# Fitting a helical minibinder to a SPRY-associated domain-containing protein

The site on this SPRY-associated domain-containing protein from Salmoninae consisted mostly of loops, mixing tyrosines and leucines with polar side chains and exposed backbone. A 67-residue minibinder had to cover the greasy patches without leaving polar groups buried and unpaired. All structures and effects were computed, and none was confirmed by experiment.

Target sequence: GFRSAAALCWTGESHCKLETLRLSGCLVTEEGCASLVSALRSNPSHLRELDLSYNHPGVSGVRLLSAGLEDPHCRLEKLKLSGCGVTEEGYASLVSALRSNPSHLRELDLSNNDLKDSGVKLLSAGLGNPHCKLETLRLSGCLVTEEGCASLVSALSSNPSHLRELDLSYNHPGDSGVRLLSAGLEDPHCRLEKLKYVEGLRQCSYQTCLTYQAS

Starting binder: NYLEDYSKEMKALDDIHMMMLQEAKANEGDEGAMTEEEVNEFMDEMREEMFIKFQKKEEEEKKKKQQ

Structure prediction before any mutation:
């Protein structure tokens, strides 16, 4: 059955073996993030997936989480921060974590944050870093336009990009943004296997997914 | 200008999403209470409707500028 957030927090000490912590909509603030960072820094650290969607970590909370991701003991592979009011300062902190050595993070969900093209530019620089091993990036509903798409194409073409799945649904790429992304998929360094840029269009009743297979 | 209105509406939906998740947790087990999954699905539908609404508004604005 579903465990309460309070029960999961109680078992989050160094003896906790939980690999997945789902705290969506649990009123987690900066103080809560500090407690979660302790779990990420545990020796041994068992946590692999953390969902903090629809909470209020604040700039300080995101900074703390990012520092935790940089800790050598941290083994976190999946982080969800959908609808968390992440700011430009928060994105900069997360980019620092993406560049860490070693980086274990494979999936990052920043959906429903005001990322905009400036935030995408920051993330794109992080994706291009040799230590970044991110495979899945979800940026649904992030106010990304064609300029942000240009930045992402550059990152997708970077040697050693590991990104295989990119979700840009519910954004504003425009015809030019779509063309840029499509051209980027032709780059032999691009390993993208799934690109989502058309929303789940209930009125249009379909979703377009581009798949590239190097074989 | 319509992008500012769209962003404002989407932020309001984020707040509603958070409140509905809190309500679902507070009423867990109550008859008729929504689960977290049901809240997420409902809010995805609301976001899709809002996106389509402003997408149509953008298309109408483009047509007016051309003529």
């Amino acid at each position: 059955g579903f465990r309460s957030a309070a029960a999961l927090c109680w078992t989050g000490e160094s003896h906790c073996k939980l690999e997945t912590l789902r705290l969506s909509g649990c009123l987690v603030t900066e103080e809560g993030c500090a407690s979660l960072v302790s779990a990420l820094r545990s020796n041994p650290s068992h946590l692999r997936e953390l969902d903090l969607s629809y909470n209020h970590p604040g700039v300080s909370g995101v900074r703390l989480l990012s520092a935790g991701l940089e800790d050598p003991h941290c083994r976190l592979e999946k982080l969800k921060l959908s609808g968390c009011g992440v700011t430009e300062e928060g994105y900069a902190s997360l980019v620092s974590a993406l560049r860490s050595n070693p980086s274990h993070l494979r999936e990052l969900d920043l959906s429903n944050n005001d990322l905009k093209d400036s935030g995408v530019k920051l993330l794109s620089a992080g994706l291009g870093n040799p230590h970044c091993k991110l495979e899945t990036l979800r940026l649904s509903g992030c106010l990304v336009t064609e300029e942000g798409c240009a930045s992402l194409v550059s990152a997708l073409s970077s040697n050693p990009s590991h990104l295989r799945e990119l979700d840009l649904s519910y954004n504003h790429p425009g015809d030019s943004g779509v063309r840029l992304l499509s051209a980027g998929l032709e780059d032999p360094h691009c390993r993208l296997e799934k690109l989502k840029y058309v929303e789940g269009l209930r009125q249009c009743s379909y979703q377009t997914c581009l798949t590239y297979q190097a074989s | 200008n319509y992008l500012e209105d769209y962003s404002k509406e989407m932020k309001a939906l984020d707040d509603i999403h958070m409140m509905m998740l809190q309500e679902a947790k507070a009423n867990e087990g109550d008859e008729g209470a929504m689960t977290e999954e049901e809240v997420n699905e409902f809010m995805d539908e609301m976001r899709e409707e809002m996106f389509i609404k402003f997408q149509k508004k953008e298309e109408e604005e483009k047509k007016k500028k051309q003529q």

The starting binder, which met the target with two helices, served as the first working design. All substitutions were in the binder.

## Design 1

Together, p.Glu48Asp and p.Gln55Tyr seemed to leave predicted affinity intact, and neither was kept. The shorter Asp48 gave up a salt bridge and backbone hydrogen bond to target Arg202 but hydrogen-bonded to target Tyr170. Tyr55 reached target Leu201 and Cys204, where glutamine had no steady contact. Gains and losses may have cancelled.

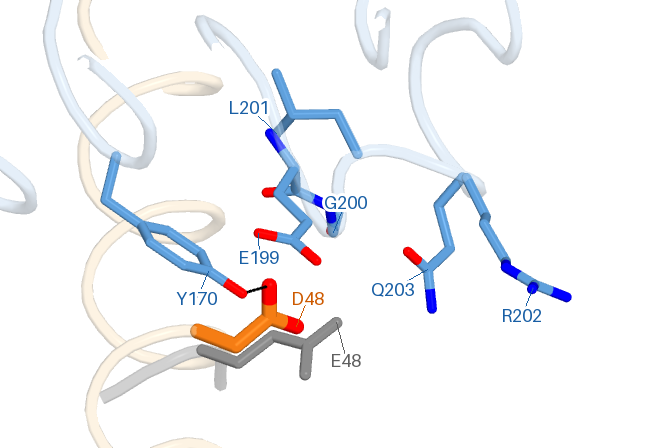
Binder p.Glu48Asp near target Tyr170 and Arg202, with the old side chain gray, the new one orange and target residues blue. Dashes in these pictures mark polar contacts in a single prediction; the discussion ignores those that don't recur across predictions.

## Design 2

The pair p.Ser7Ala and p.Glu45Ser left the binder's modelled hold about as it was, and the working design stood. Alanine, like serine, only grazed target Asp114 and Leu143, while neither residue at binder position 45 made steady contact.

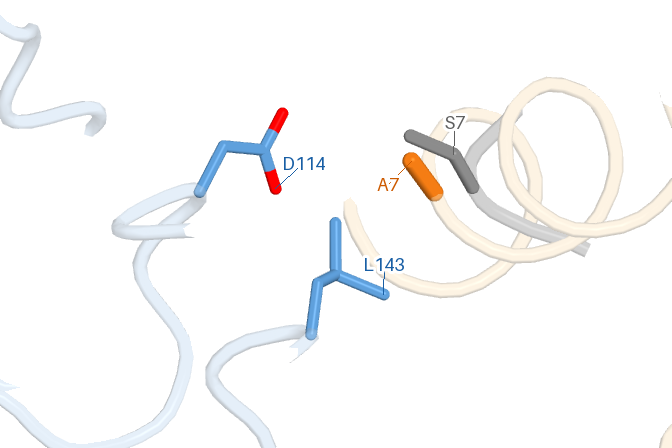
Binder p.Ser7Ala beside target Asp114 and Leu143.

## Design 3

Were the binder to take on p.Leu21Asn and p.Phe51Tyr, the predicted result would be a large loss of binding. Leu21 had rested against target Ser24, Gly25 and Tyr54, and Phe51 against target Tyr170, Asn171, His172 and Glu199. The discarded variant could not be placed reliably, so no new contacts could explain the loss.

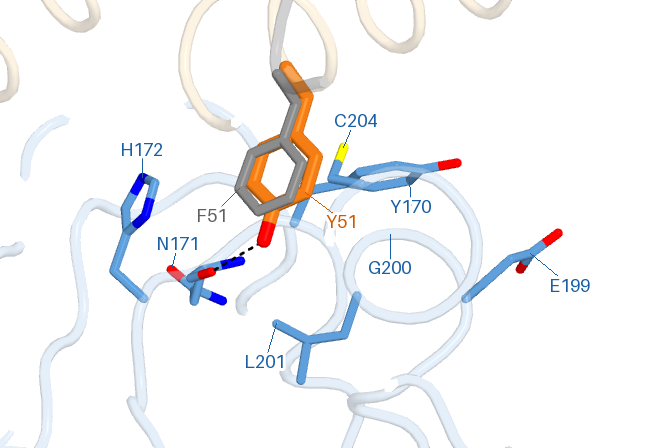
Binder p.Phe51Tyr near target Tyr170, Asn171 and His172.

## Design 4

Entry for p.Lys25Phe with p.Arg47Met: a predicted regression from the working design, not kept. Phe25 lay against target Arg3, whereas lysine had touched target Cys26. Arg47 had packed against target Tyr54 and Asn112, but methionine only brushed target Asn112 and Tyr170, a possible cost of losing arginine's reach.

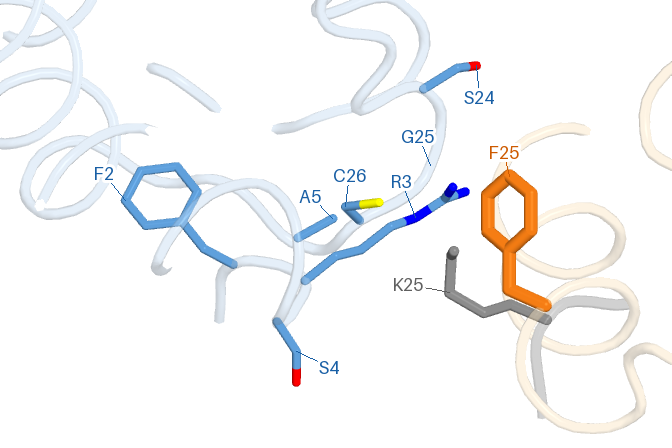
Binder p.Lys25Phe near target Arg3 and Cys26.

## Design 5

In the variant with p.Lys25His and p.Phe51Tyr, predicted recognition of the target improved, making it the working design. His25 left target Cys26 to pack against target Phe2 and hydrogen-bond to the target's Ser24 backbone. Tyr51 kept a ring against target Tyr170, Asn171 and His172, traded target Glu199 for Val198, and hydrogen-bonded to the Asn171 backbone.

Both rings could pair with exposed loop backbone while covering surface, though their contributions were not separated. With Tyr51 accommodated here, p.Leu21Asn became the likelier cause of the loss in design 3.

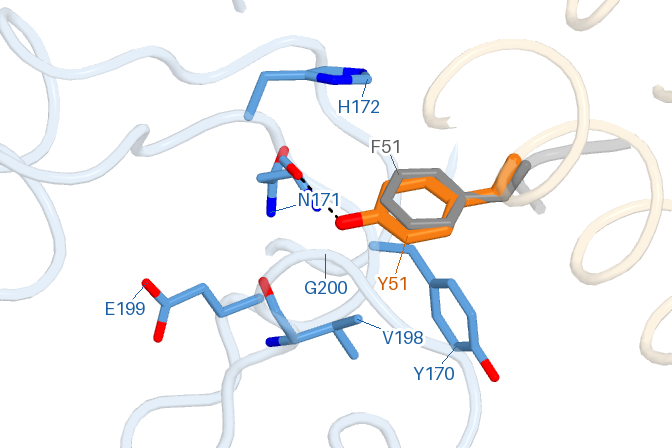
Binder p.Phe51Tyr among target Tyr170, Asn171, His172 and Val198.

## Design 6

Combining p.Arg47Tyr with p.Tyr51Phe seemed to diminish predicted affinity sharply, and both were dropped. Tyr47 preserved the hydrogen bond that arginine now made to target Tyr54, but not its packing there or against target Asn112. Without the hydroxyl, Phe51 lost the bond to the target's Asn171 backbone, along with contact to target His172.

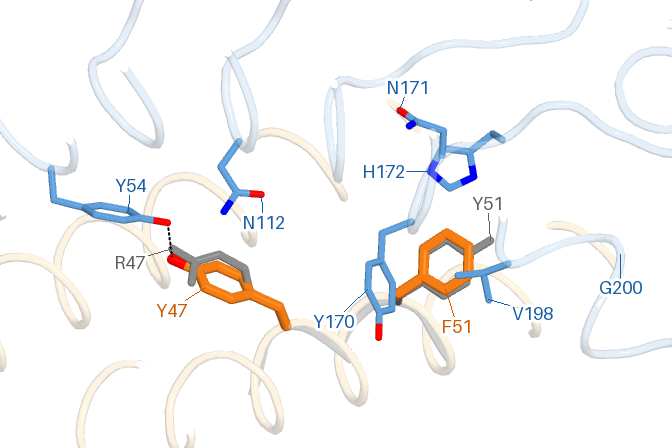
Binder p.Arg47Tyr and p.Tyr51Phe near target Tyr54, Asn112, Asn171 and His172.

## Design 7

Introducing p.Arg47Ile and p.Glu48Leu left the modelled hold looser than in the working design, which was retained. Short and nonpolar, Ile47 lost target Tyr54 and scarcely reached target Asn112. Leu48 lay against target Tyr170, by now glutamate's only partner, so the visible loss was at binder position 47.

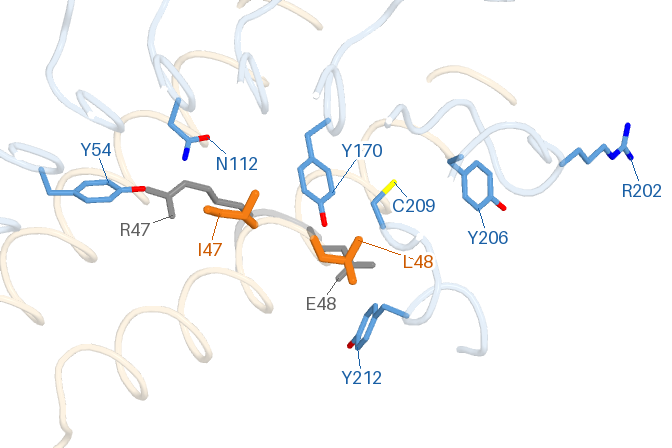
Binder p.Arg47Ile and p.Glu48Leu near target Tyr54, Asn112 and Tyr170.

## Design 8

With p.Leu3Val and p.Glu48Leu, the expected result was a loss of binding, and neither was adopted. Valine, one carbon shorter, lost leucine's contact with target His172. Leu48 again preserved packing against target Tyr170, although removing its charge might also have mattered.

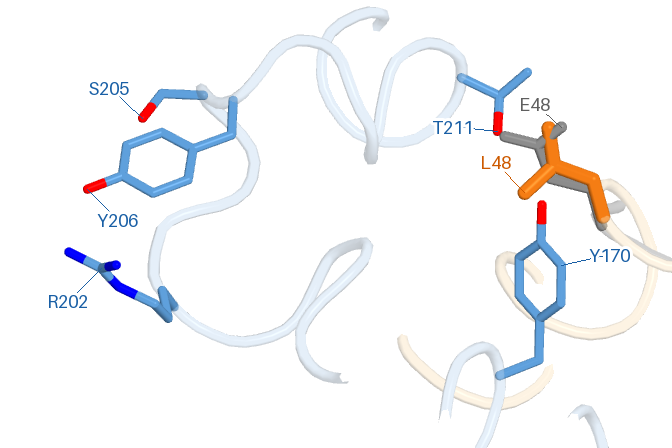
Binder p.Glu48Leu near target Tyr170 and Arg202.

## Design 9

Entry for p.Asp14Phe with p.His17Tyr: a steep predicted regression, not kept. Asp14 had skimmed target Tyr54, Gly83 and Asn112, while His17 had packed against that same tyrosine. Two larger rings may have crowded this spot, but the variant gave no trustworthy pose to confirm it.

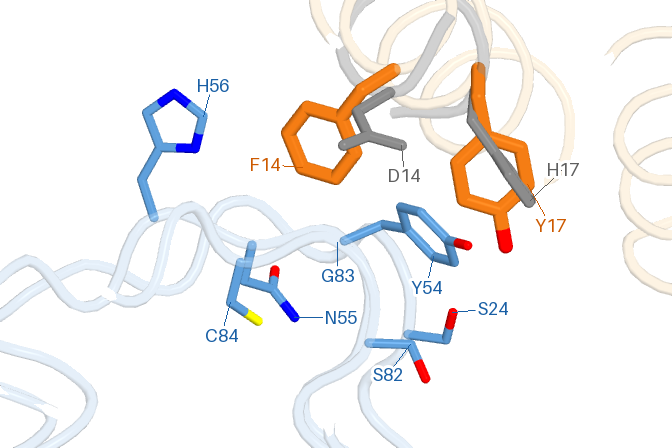
Binder p.Asp14Phe and p.His17Tyr, overlaid on the earlier pose near target Tyr54 and Gly83.

## Design 10

In the p.Asp14Leu and p.Leu21His variant, computed recognition was far poorer, and the working design stood. Leu14 packed against target Gly83. His21 hydrogen-bonded to the target's Gly25 backbone but gave up leucine's contacts with target Ser24 and Tyr54. Binder Ser7, His25 and Arg47 also lost hydrogen bonds. As in design 3, a polar residue may have been a poor replacement for Leu21.

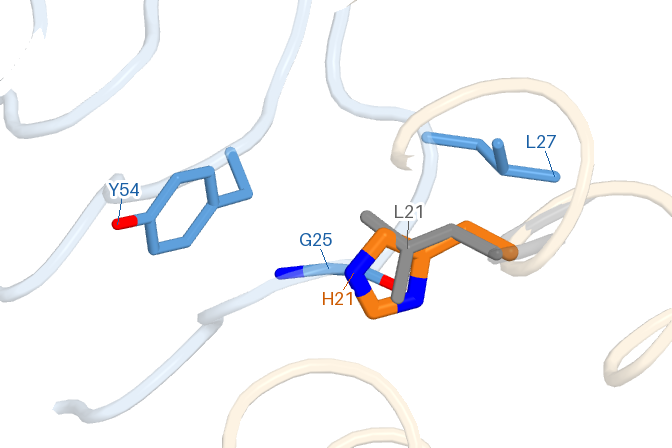
Binder p.Leu21His near target Gly25, Leu27 and Tyr54, with the old binder overlaid on the new pose.

## Design 11

The substitutions p.His25Ile and p.Glu48Asp seemed to lower predicted affinity and were set aside. Ile25 lost target Phe2 and, lacking a polar side chain, the bond to the target's Ser24 backbone. Asp48 hydrogen-bonded to target Tyr170, as in the neutral design 1, which made losing histidine the likelier cause.

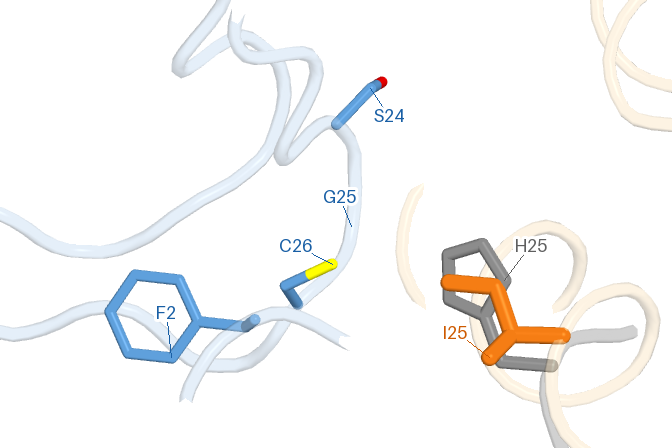
Binder p.His25Ile near target Phe2, Ser24, Gly25 and Cys26.

## Design 12

Pairing p.Leu3Tyr with p.Glu48Leu loosened the modelled hold, and the working design remained. Tyr3 still met target His172 and Leu48 still met target Tyr170, so the contacts did not explain the decline. All three variants with Leu48 had fared worse, although it was never tried alone.

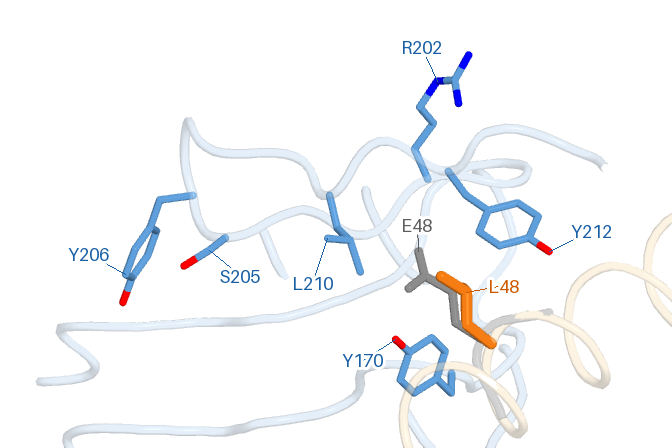
Binder p.Glu48Leu beside target Tyr170.

## Design 13

Were the binder to take on p.Lys11Arg and p.Gln55Glu, binding was predicted to improve, and this became the working design. Arg11 kept lysine's salt bridge to target Asp114 and added packing against target Asn112, plausibly through its broad, flat guanidinium group. Glu55, like glutamine, only grazed the region around target His172, though its charge could have contributed.

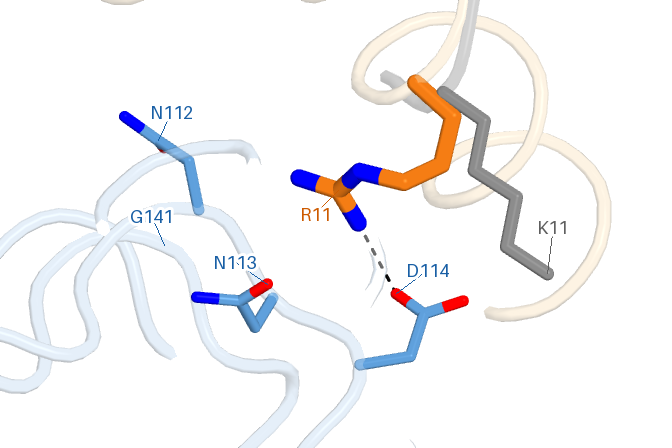
Binder p.Lys11Arg near target Asn112 and Asp114.

## Design 14

Entry for p.His17Tyr with p.Arg47Leu: a large predicted regression, not kept. Both original residues had hydrogen-bonded to target Tyr54. Tyr17 retained only packing, and Leu47 had no steady contact. The binder shifted, and its Tyr6, Arg11 and Leu21 lost contacts, suggesting that the bonds to target Tyr54 had helped fix its position.

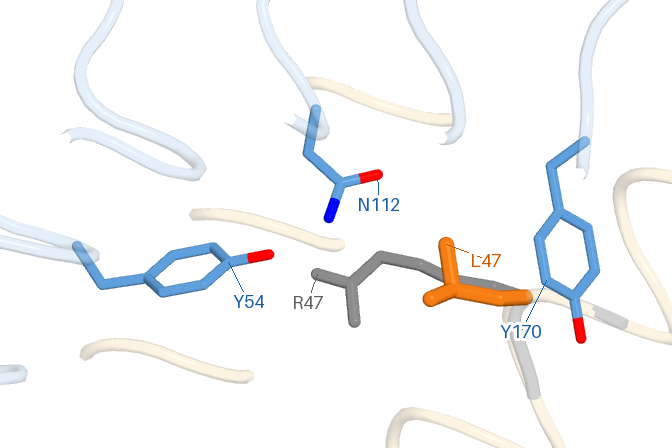
Binder p.Arg47Leu near target Tyr54, Asn112 and Tyr170.

## Design 15

In the variant carrying p.Arg11Lys and p.Met18Val, modelled recognition was poorer, so both were dropped. Lys11 kept the salt bridge to target Asp114 but lost target Asn112. Val18 touched target Tyr54 and His56 but, shorter than methionine, missed target Asn55. Either loss of packing could have been responsible.

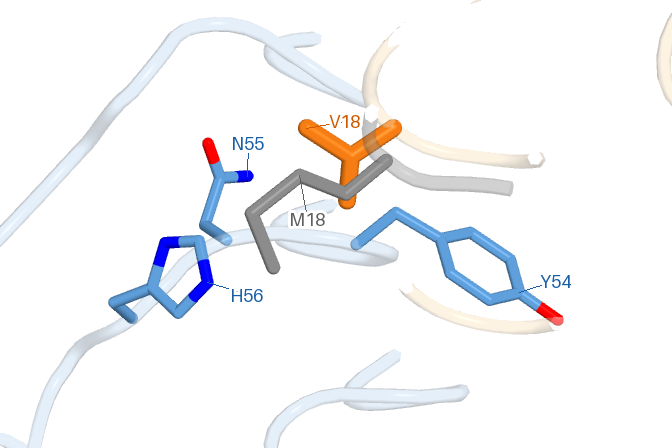
Binder p.Met18Val against target Tyr54, Asn55 and His56.

## Design 16

Together, p.Gln22Arg and p.Arg47Ala seemed to diminish predicted affinity, and neither was kept. Arg22 lay against target Leu27 just as glutamine had. Ala47 lost the hydrogen bond to target Tyr54 and all steady packing, making it the more probable cause.

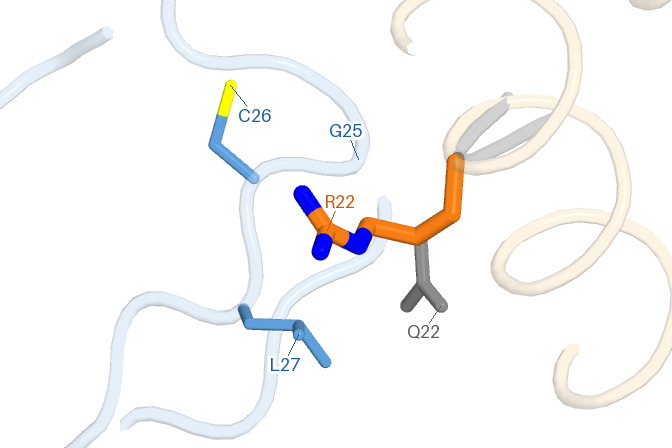
Binder p.Gln22Arg near target Gly25, Cys26 and Leu27.

## The final design

Design 13 was the best overall. It carried p.Lys11Arg, p.Lys25His, p.Phe51Tyr and p.Gln55Glu, and was predicted to bind far better than the starting binder, with a confidently modelled interface.

Final binder: NYLEDYSKEMRALDDIHMMMLQEAHANEGDEGAMTEEEVNEFMDEMREEMYIKFEKKEEEEKKKKQQ

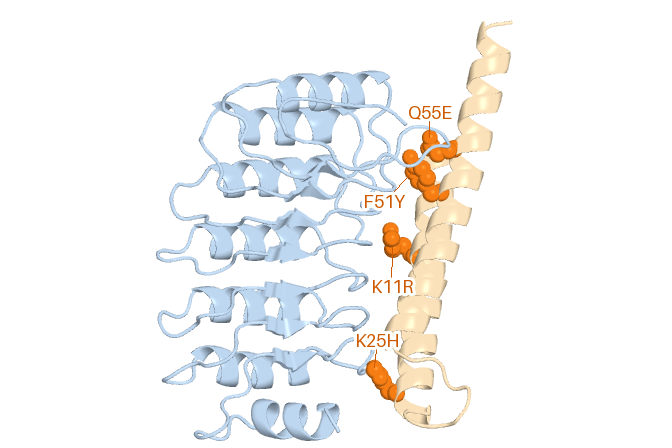
The final complex, with the target pale blue, the binder pale orange and side chains differing from the start as orange spheres.

## What this target wanted

The predictions favored surrounding target Tyr54 with a small acid at binder position 14, hydrogen-bonding His17 and Arg47, and hydrophobic Met18 and Leu21. They also favored polar rings paired with loop backbone: binder His25 at target Ser24, and binder Tyr51 at target Asn171 and Val198. Binder Arg11 suited target Asp114 and Asn112, while binder Leu3 and Tyr6 covered target His172.

The predictions disfavored every replacement tried for binder Arg47, along with polar residues at 21, large hydrophobes at 14, tyrosine at 17 and leucine at 48. Because substitutions always came in pairs, each single-position preference remained an inference.